Student: The target is a cytoplasmic protein from unclassified Deltaproteobacteria, or possibly one domain of it: MMDEQPDNLEFKIDRSNLYSEESFSDLKTGTIKRLTPVKADGSMDKSRKTIFVGHTSILTPNGPLPIQNNIPAKDLQQAIKKFPEVMQLAMDQLIEEVKRYQEQEQGRIQKADSGLIIPGR

The starting binder is a nanobody: QVQLQESGGGSVQAGGSLKLSCAASGRTEIPLRMGWFRQAPGQDREFVATIDVLGDTDYADSVKGRFTISRDNAKNTGYLQMNSLKPEDTAVYYCAAEGRWPFYDTRLETYWGQGTQVTVSS

Predicted complex (target, then binder):
């Protein structure tokens, strides 16, 4: 009978979610990582699927901005082919999140500047 | 948290059609994949169809040619058009969405809907 390990240790590796990681880079545009699921002894875990993750950076006025996204691919060739569109989607989603955050902060600032008086403040 | 809202289930005569919908809410991130699974009483949950964020599809052999999966990324909604329905298609149909929530997390998570009953009578 396998004893359950405590899950509140901050630096404990989750042995049920372990991957072998390979990096493929053109040394210019970006990197694709292939995450192959493994068991705690390093042998292949056939019960989980291989994951591909794309990495790139774009230069902003504040320096490099890292961009990453999962690539829905079954092999490296497909991951390379899908990389441009998937990374563009990641960048578009990030831009939309920043716009939404900025609009929320503007709304809060404008609401606070409307002259609302809070007793005790 | 992502919530999946299914609609379009019901009863239909053999040879008829139904269209299932699955709306993702709670976050605006576009799911990496959306899919449909089904479970008949006493059977394991069975793969039906998937569609990824770029529109690439895959189908179980038992539904190929009769079912069409699609998605509208702007509405965060997936669809399953089911034509030429057979009594063997009777099952609870589950929507699934796979992605990273929050967007910057590298771990994929799968969310499931509550399921919708599809009944095909002879």
């Amino acid at each position: 009978m396998m004893d359950e390990q405590p899950d509140n240790l901050e630096f404990k590796i989750d042995r049920s979610n372990l991957y072998s990681e390979e990096s493929f880079s053109d040394l210019k545009t970006g990197t694709i990582k292939r995450l192959t699921p493994v068991k705690a002894d390093g042998s292949m875990d056939k019960s989980r699927k291989t994951i591909f993750v794309g990495h790139t950076s774009i230069l902003t006025p504040n320096g490099p901005l890292p961009i990453q996204n999962n690539i829905p691919a079954k092999d490296l060739q497909q991951a390379i082919k899908k990389f441009p569109e998937v990374m563009q989607l990641a960048m578009d989603q990030l831009i939309e999140e920043v716009k939404r955050y900025q609009e929320q902060e503007q709304g809060r600032i404008q609401k606070a500047d409307s002259g609302l008086i809070i007793p005790g403040r | 948290q992502v919530q999946l809202q299914e609609s379009g289930g019901g009863s239909v005569q053999a040879g008829g059609s139904l269209k299932l919908s699955c709306a993702a809410s709670g976050r605006t991130e576009i799911p990496l994949r959306m899919g449909w699974f089904r479970q008949a009483p006493g059977q394991d949950r069975e793969f039906v169809a998937t569609i990824d964020v770029l529109g690439d599809t895959d189908y179980a052999d038992s539904v190929k040619g009769r079912f069409t999966i699609s998605r509208d990324n702007a509405k965060n909604t997936g669809y399953l058009q089911m034509n030429s329905l057979k009594p063997e298609d009777t099952a609870v149909y589950y929507c699934a969405a796979e992605g990273r929530w929050p967007f910057y997390d590298t771990r994929l998570e799968t969310y499931w809907g509550q399921g919708t009953q599809v009944t095909v009578s002879s």

How does it sit on the target?

Tutor: It has no reliable predicted placement. All structures and binding outcomes here are computational estimates, and none has been measured. Residues are numbered sequentially along each chain, without an antibody numbering scheme. Each mutant is compared with the baseline, the best design so far.

Student: What happens with tyrosine in place of the binder's Arg27 in CDR1, plus tyrosine in place of Asp105 and glutamate in place of Leu108 in CDR3?

Tutor: That mutant comes out behind in the prediction. All three mutations alter charge, but neither design has a dependable pose, so contacts cannot explain the loss.

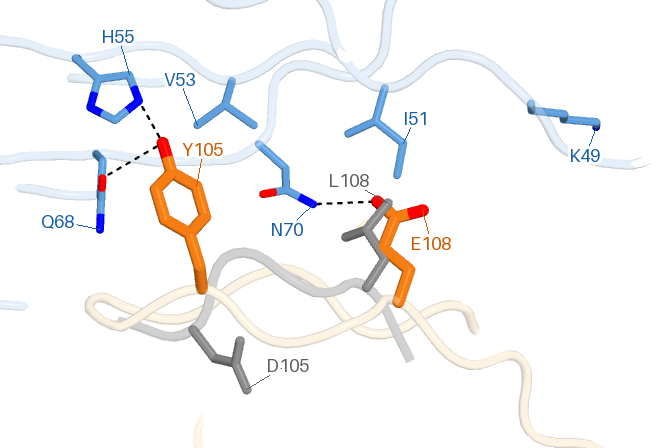
Tyrosine in place of Asp105 and glutamate in place of Leu108, with old side chains gray, new ones orange, and target residues including Lys49, Ile51 and Gln68 blue. Dashes in these pictures mark polar contacts in a single prediction; some don't hold up in repeat predictions, and the text doesn't count them.

Student: How about tyrosine in place of both Leu54 in CDR2 and Phe103 in CDR3, with valine in place of Leu108?

Tutor: It is a predicted loss. Two positions gain hydroxyl-bearing rings and another shrinks, while the placement remains uncertain.

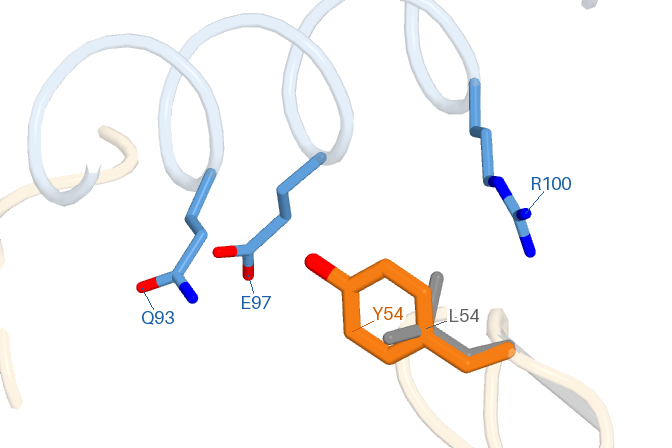
Tyrosine in place of Leu54, with the old binder overlaid on the new pose and target Gln93, Glu97 and Arg100 shown.

Student: And isoleucine in place of Arg107, with alanine in place of Leu108?

Tutor: The calculation disfavors the pair. CDR3 gives up a positive charge and most of the neighboring side chain, without settling anywhere definite.

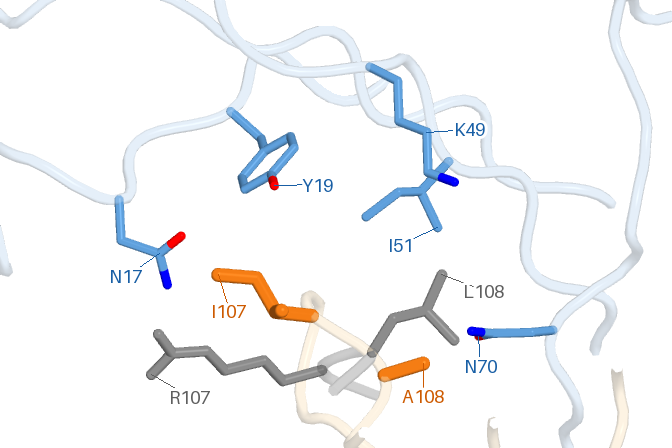
Isoleucine in place of Arg107 and alanine in place of Leu108, with target Asn17, Tyr19 and Ile51.

Student: What about glutamine in place of Arg27 and leucine in place of Arg33 in CDR1, plus aspartate in place of Glu98 in CDR3?

Tutor: This also falls behind in the prediction. It removes two positive charges and shortens an acidic side chain, but no trustworthy pose shows which matters.

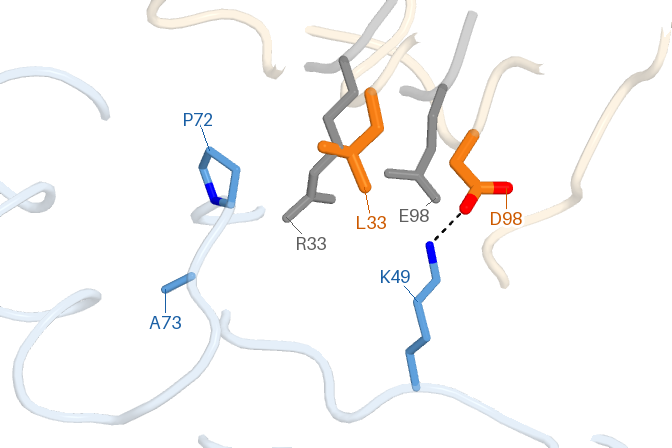
Leucine in place of Arg33 and aspartate in place of Glu98, with target Lys49, Pro72 and Ala73.

Student: Suppose we have valine in place of Leu32 in CDR1, with leucine in place of Tyr104 and methionine in place of Arg107 in CDR3?

Tutor: The result is a predicted loss. CDR3 becomes less polar and position 32 smaller, and the complex is still undefined.

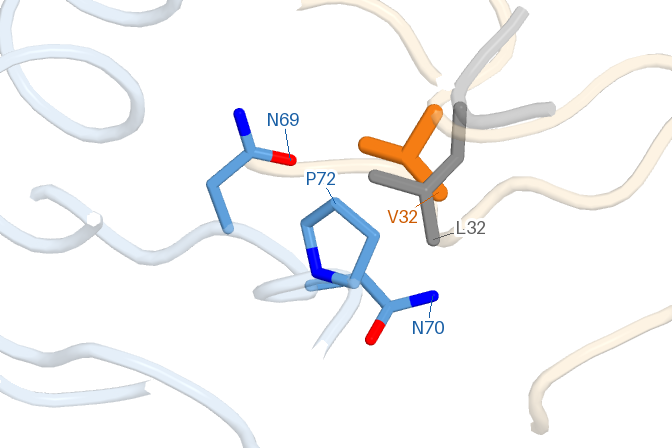
Valine in place of Leu32, with target Asn69, Asn70 and Pro72.

Student: What of tyrosine in place of Leu32, glutamine in place of CDR3's Arg100, and phenylalanine in place of Leu108?

Tutor: That combination is disfavored by the calculation. Bulkier rings replace both leucines and a charge disappears, with no credible contacts to interpret.

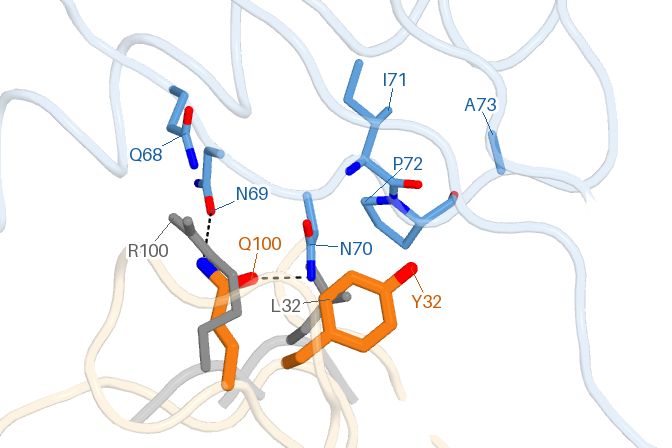
Tyrosine in place of Leu32 and glutamine in place of binder Arg100, with target residues Gln68 through Ala73.

Student: And glycine in place of Leu32, with tyrosine in place of Leu108?

Tutor: The prediction puts it behind. Glycine generally loosens a loop and tyrosine needs more room than leucine, but without a settled pose the cause stays open.

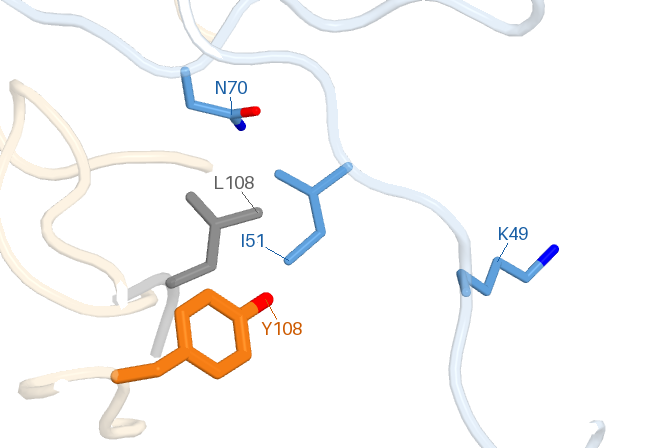
Tyrosine in place of Leu108, with target Lys49, Ile51 and Asn70.

Student: What does phenylalanine in place of Leu54 do alone?

Tutor: It gives a predicted loss, so the starting design is still the baseline. Both mutants with a ring here trail it, which may mean leucine's shape fits better, though neither has a firm placement.

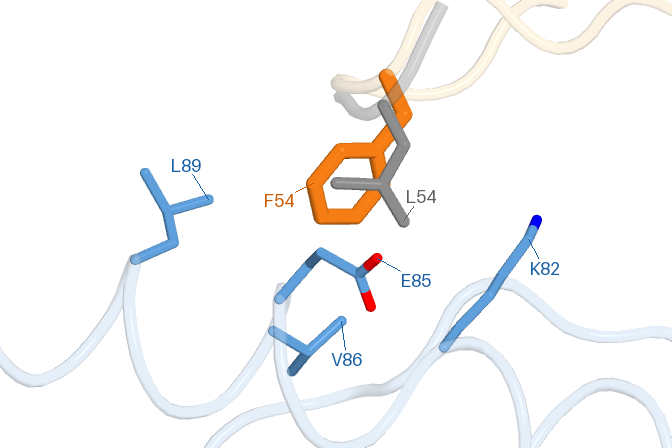
Phenylalanine in place of Leu54, with target Lys82, Glu85, Val86 and Leu89.

Student: What about valine in place of Thr106 in CDR3?

Tutor: This comes out ahead in the prediction and becomes the baseline. The binder now has a well-defined pose, in which Val106 rests against target Val53 and makes a backbone hydrogen bond to target Asn70. Valine resembles threonine in shape but has a methyl where threonine has a hydroxyl, so it probably suits this nonpolar spot on the target's strands better.

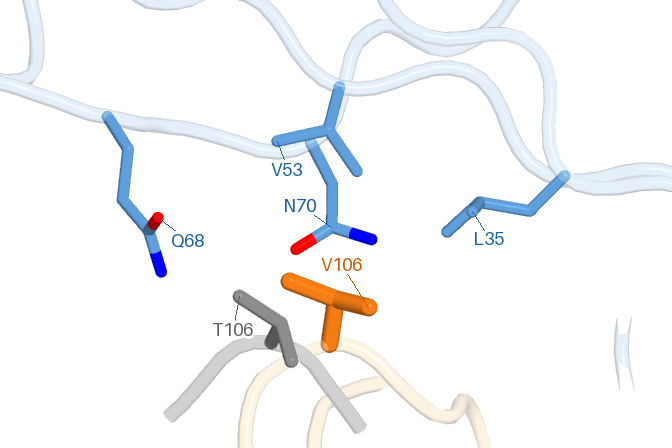
Valine in place of Thr106, with target Leu35, Val53, Gln68 and Asn70.

Student: On that baseline, how does lysine in place of Phe103 fare?

Tutor: It is about level in the prediction, so Phe103 stays. Neither side chain keeps a consistent contact with the target, which may be why such different chemistry matters so little.

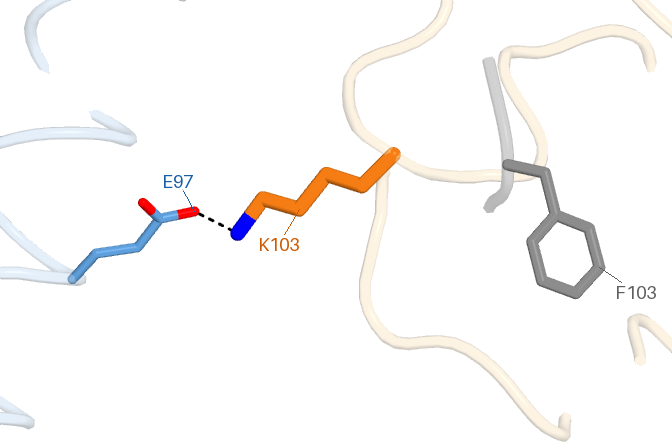
Lysine in place of Phe103, with the old binder overlaid on the new pose and target Glu97 shown.

Student: And tyrosine in place of Arg33, with proline in place of the binder's Arg100?

Tutor: The calculation favors the pair, and both are carried forward. Arg33 lies against target Pro72 but also near target Lys49, another positive charge. Tyrosine keeps the Pro72 contact and presumably relieves the repulsion. Pro100 still leans on target Asn70, although it gives up arginine's hydrogen bonds to target Asn69 and Asn70.

Elsewhere, binder Phe103 now meets target Gln93 and Leu94, and binder Glu29 comes near the similarly charged target Glu97. Because the mutations arrive together, neither can take sole credit.

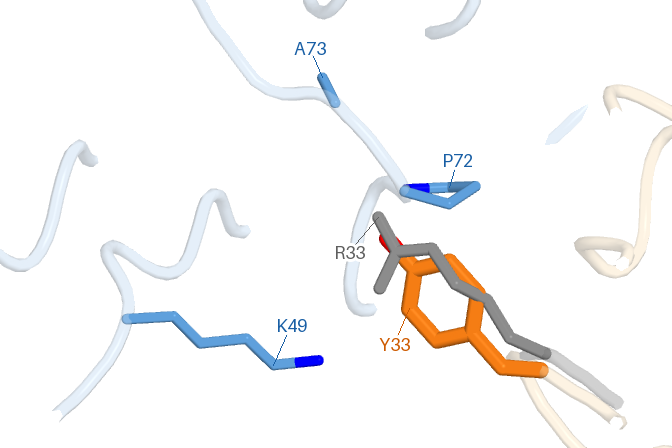
Tyrosine in place of Arg33, with target Lys49, Pro72 and Ala73.

Student: What about leucine in place of Glu29 in CDR1, lysine in place of Phe103, and proline in place of Val106?

Tutor: The prediction is essentially unchanged, and the baseline stands. Leu29 removes the negative charge near target Glu97 but finds no lasting contact. Lys103 trades phenylalanine's packing against target Ala90, Gln93 and Leu94 for a salt bridge to Glu97. Pro106 keeps the contact with target Val53 and the backbone hydrogen bond to Asn70, and also reaches target Leu35. The added and lost interactions may offset each other.

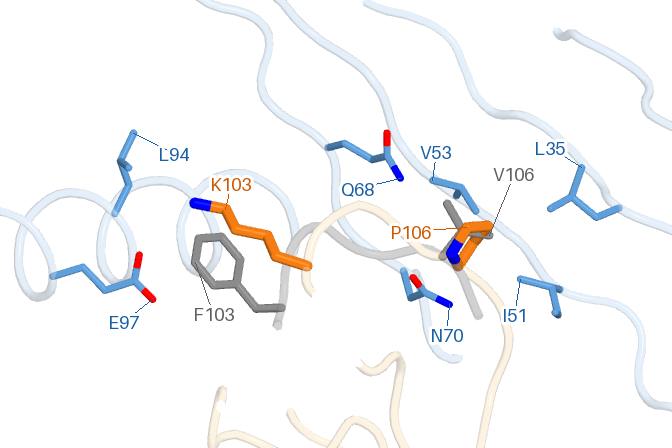
Proline in place of Val106 and lysine in place of Phe103, with target Leu35, Val53, Asn70 and Glu97.

Student: How about asparagine in place of Thr28 in CDR1, histidine in place of Val106, and serine in place of Arg107?

Tutor: That is a large predicted loss. Thr28's hydrogen bond to the target's Arg100 gives way to simple packing. His106 touches target Val53 and Gln68 and hydrogen-bonds to Asn70, where valine makes a backbone bond. Position 107 only grazes target Asn17 either way. Binder Tyr104 loses its backbone hydrogen bond to target Gln68, and binder Glu29 is no longer near target Glu97. The larger, more polar histidine may disturb how CDR3 lies on the strands, but its effect is not isolated.

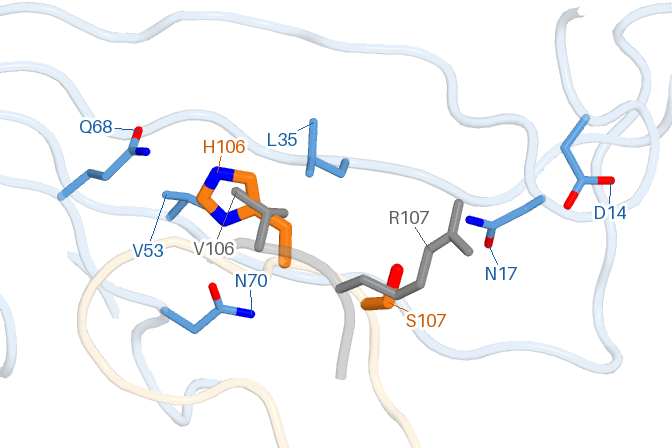
Histidine in place of Val106 and serine in place of Arg107, with target Asn17, Val53, Gln68 and Asn70.

Student: And serine in place of Pro102 in CDR3, lysine in place of Phe103, and proline in place of Val106?

Tutor: Together they give a predicted gain, and all three join the baseline. Lys103 again exchanges packing for the salt bridge to target Glu97, and Pro106 again adds target Leu35 to valine's contacts. Binder Arg107 now lies against target Tyr19, and binder Glu29 is no longer close to Glu97. Binder Tyr104 loses its backbone bond to target Gln68 here too, so that bond seems dispensable.

Position 102 has no steady hold on the target before or after. Serine might let the loop settle differently, but this mutant differs from the earlier one carrying Lys103 and Pro106 at position 29 as well, so that remains a guess.

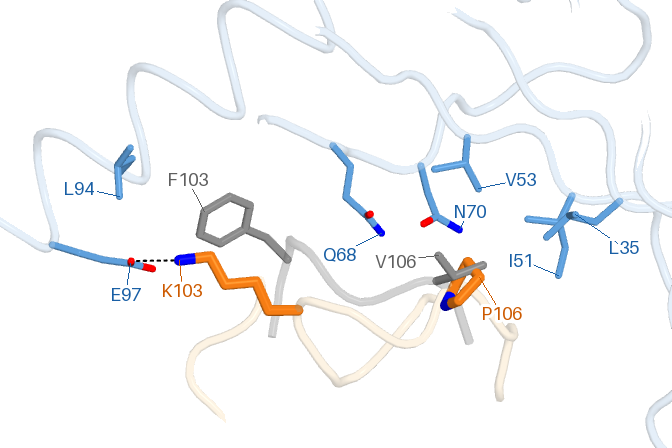
Lysine in place of Phe103 and proline in place of Val106, with target Leu35, Val53, Leu94 and Glu97.

Student: What happens with phenylalanine in place of Tyr33 and alanine in place of Leu108?

Tutor: The mutant is disfavored by the calculation. Phenylalanine preserves the contact with target Pro72, but alanine scarcely reaches target Ile51, which leucine packs against. Binder Pro106 also loses contact with target Val53. Reduced hydrophobic packing is a plausible cause, though the missing tyrosine hydroxyl could contribute.

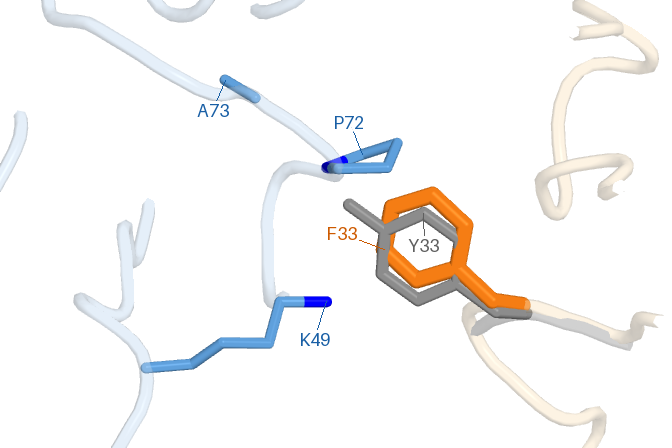
Phenylalanine in place of Tyr33, with target Lys49, Pro72 and Ala73.

Student: And glutamine in place of Leu32, with lysine in place of Tyr33?

Tutor: It comes out behind in the prediction, leaving the baseline as it is. Gln32 keeps leucine's contact with target Pro72 but loses the one with Asn70. Lys33 only brushes Pro72, where tyrosine packs, and it may also be repelled by target Lys49.

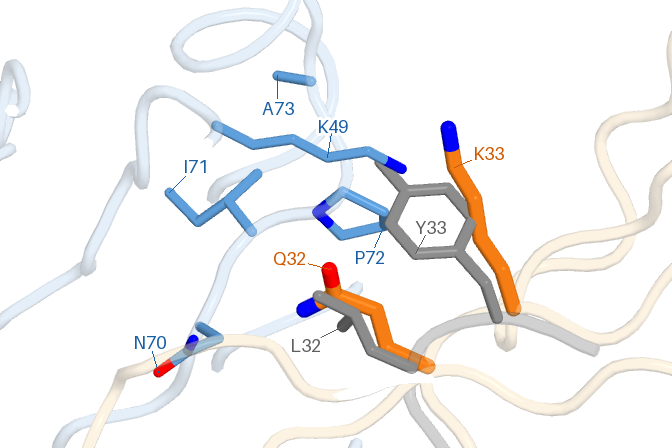
Glutamine in place of Leu32 and lysine in place of Tyr33, with target Lys49, Asn70 and Pro72.

Student: Which design is best overall?

Tutor: It is the one carrying Tyr33, Pro100, Ser102, Lys103 and Pro106: QVQLQESGGGSVQAGGSLKLSCAASGRTEIPLYMGWFRQAPGQDREFVATIDVLGDTDYADSVKGRFTISRDNAKNTGYLQMNSLKPEDTAVYYCAAEGPWSKYDPRLETYWGQGTQVTVSS

It comes out far ahead of the start in the prediction, with a confidently modelled interface.

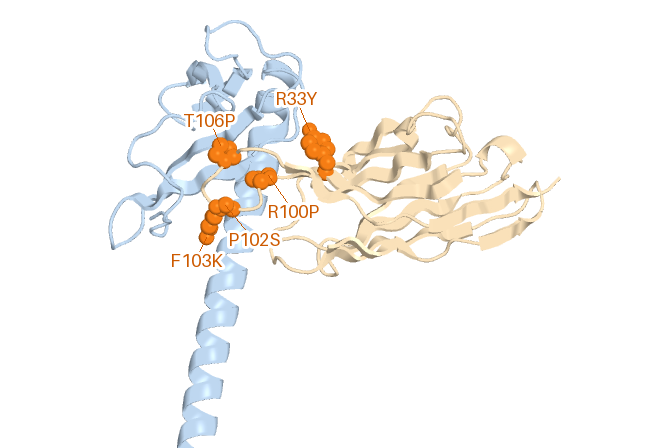
The whole final complex, with the target pale blue, the binder pale orange, and side chains that differ from the start as orange spheres.

Student: So what does this target want from a binder?

Tutor: The predictions favor nonpolar packing on and beside the target's strands. The clearest evidence is at binder position 106, where compact valine or proline meets target Val53 and makes a backbone hydrogen bond to Asn70. Binder Leu108 covers target Ile51, and binder Arg107 lies against target Asn17 and Tyr19. Binder Leu32 and Pro100 contact target Asn70, while Leu32, Tyr33, Asp52 and the binder's Val53 gather around target Pro72. That valine also reaches target Leu89, and binder Leu54 rests on the helix at target Lys82, Glu85 and Val86.

The favored design also pairs opposite charges: binder Asp52 and Asp56 with target Lys82, binder Glu98 with target Lys49, and binder Lys103 with target Glu97, although that lysine alone brings no predicted gain.

The calculation leans against polar residues at 106, positive charge at 33, rings at 54, and replacing Leu32, Arg107 or Leu108. Most of those cautions come from combined mutations, so the firmest predicted preferences are valine over threonine at 106 and leucine over phenylalanine at 54.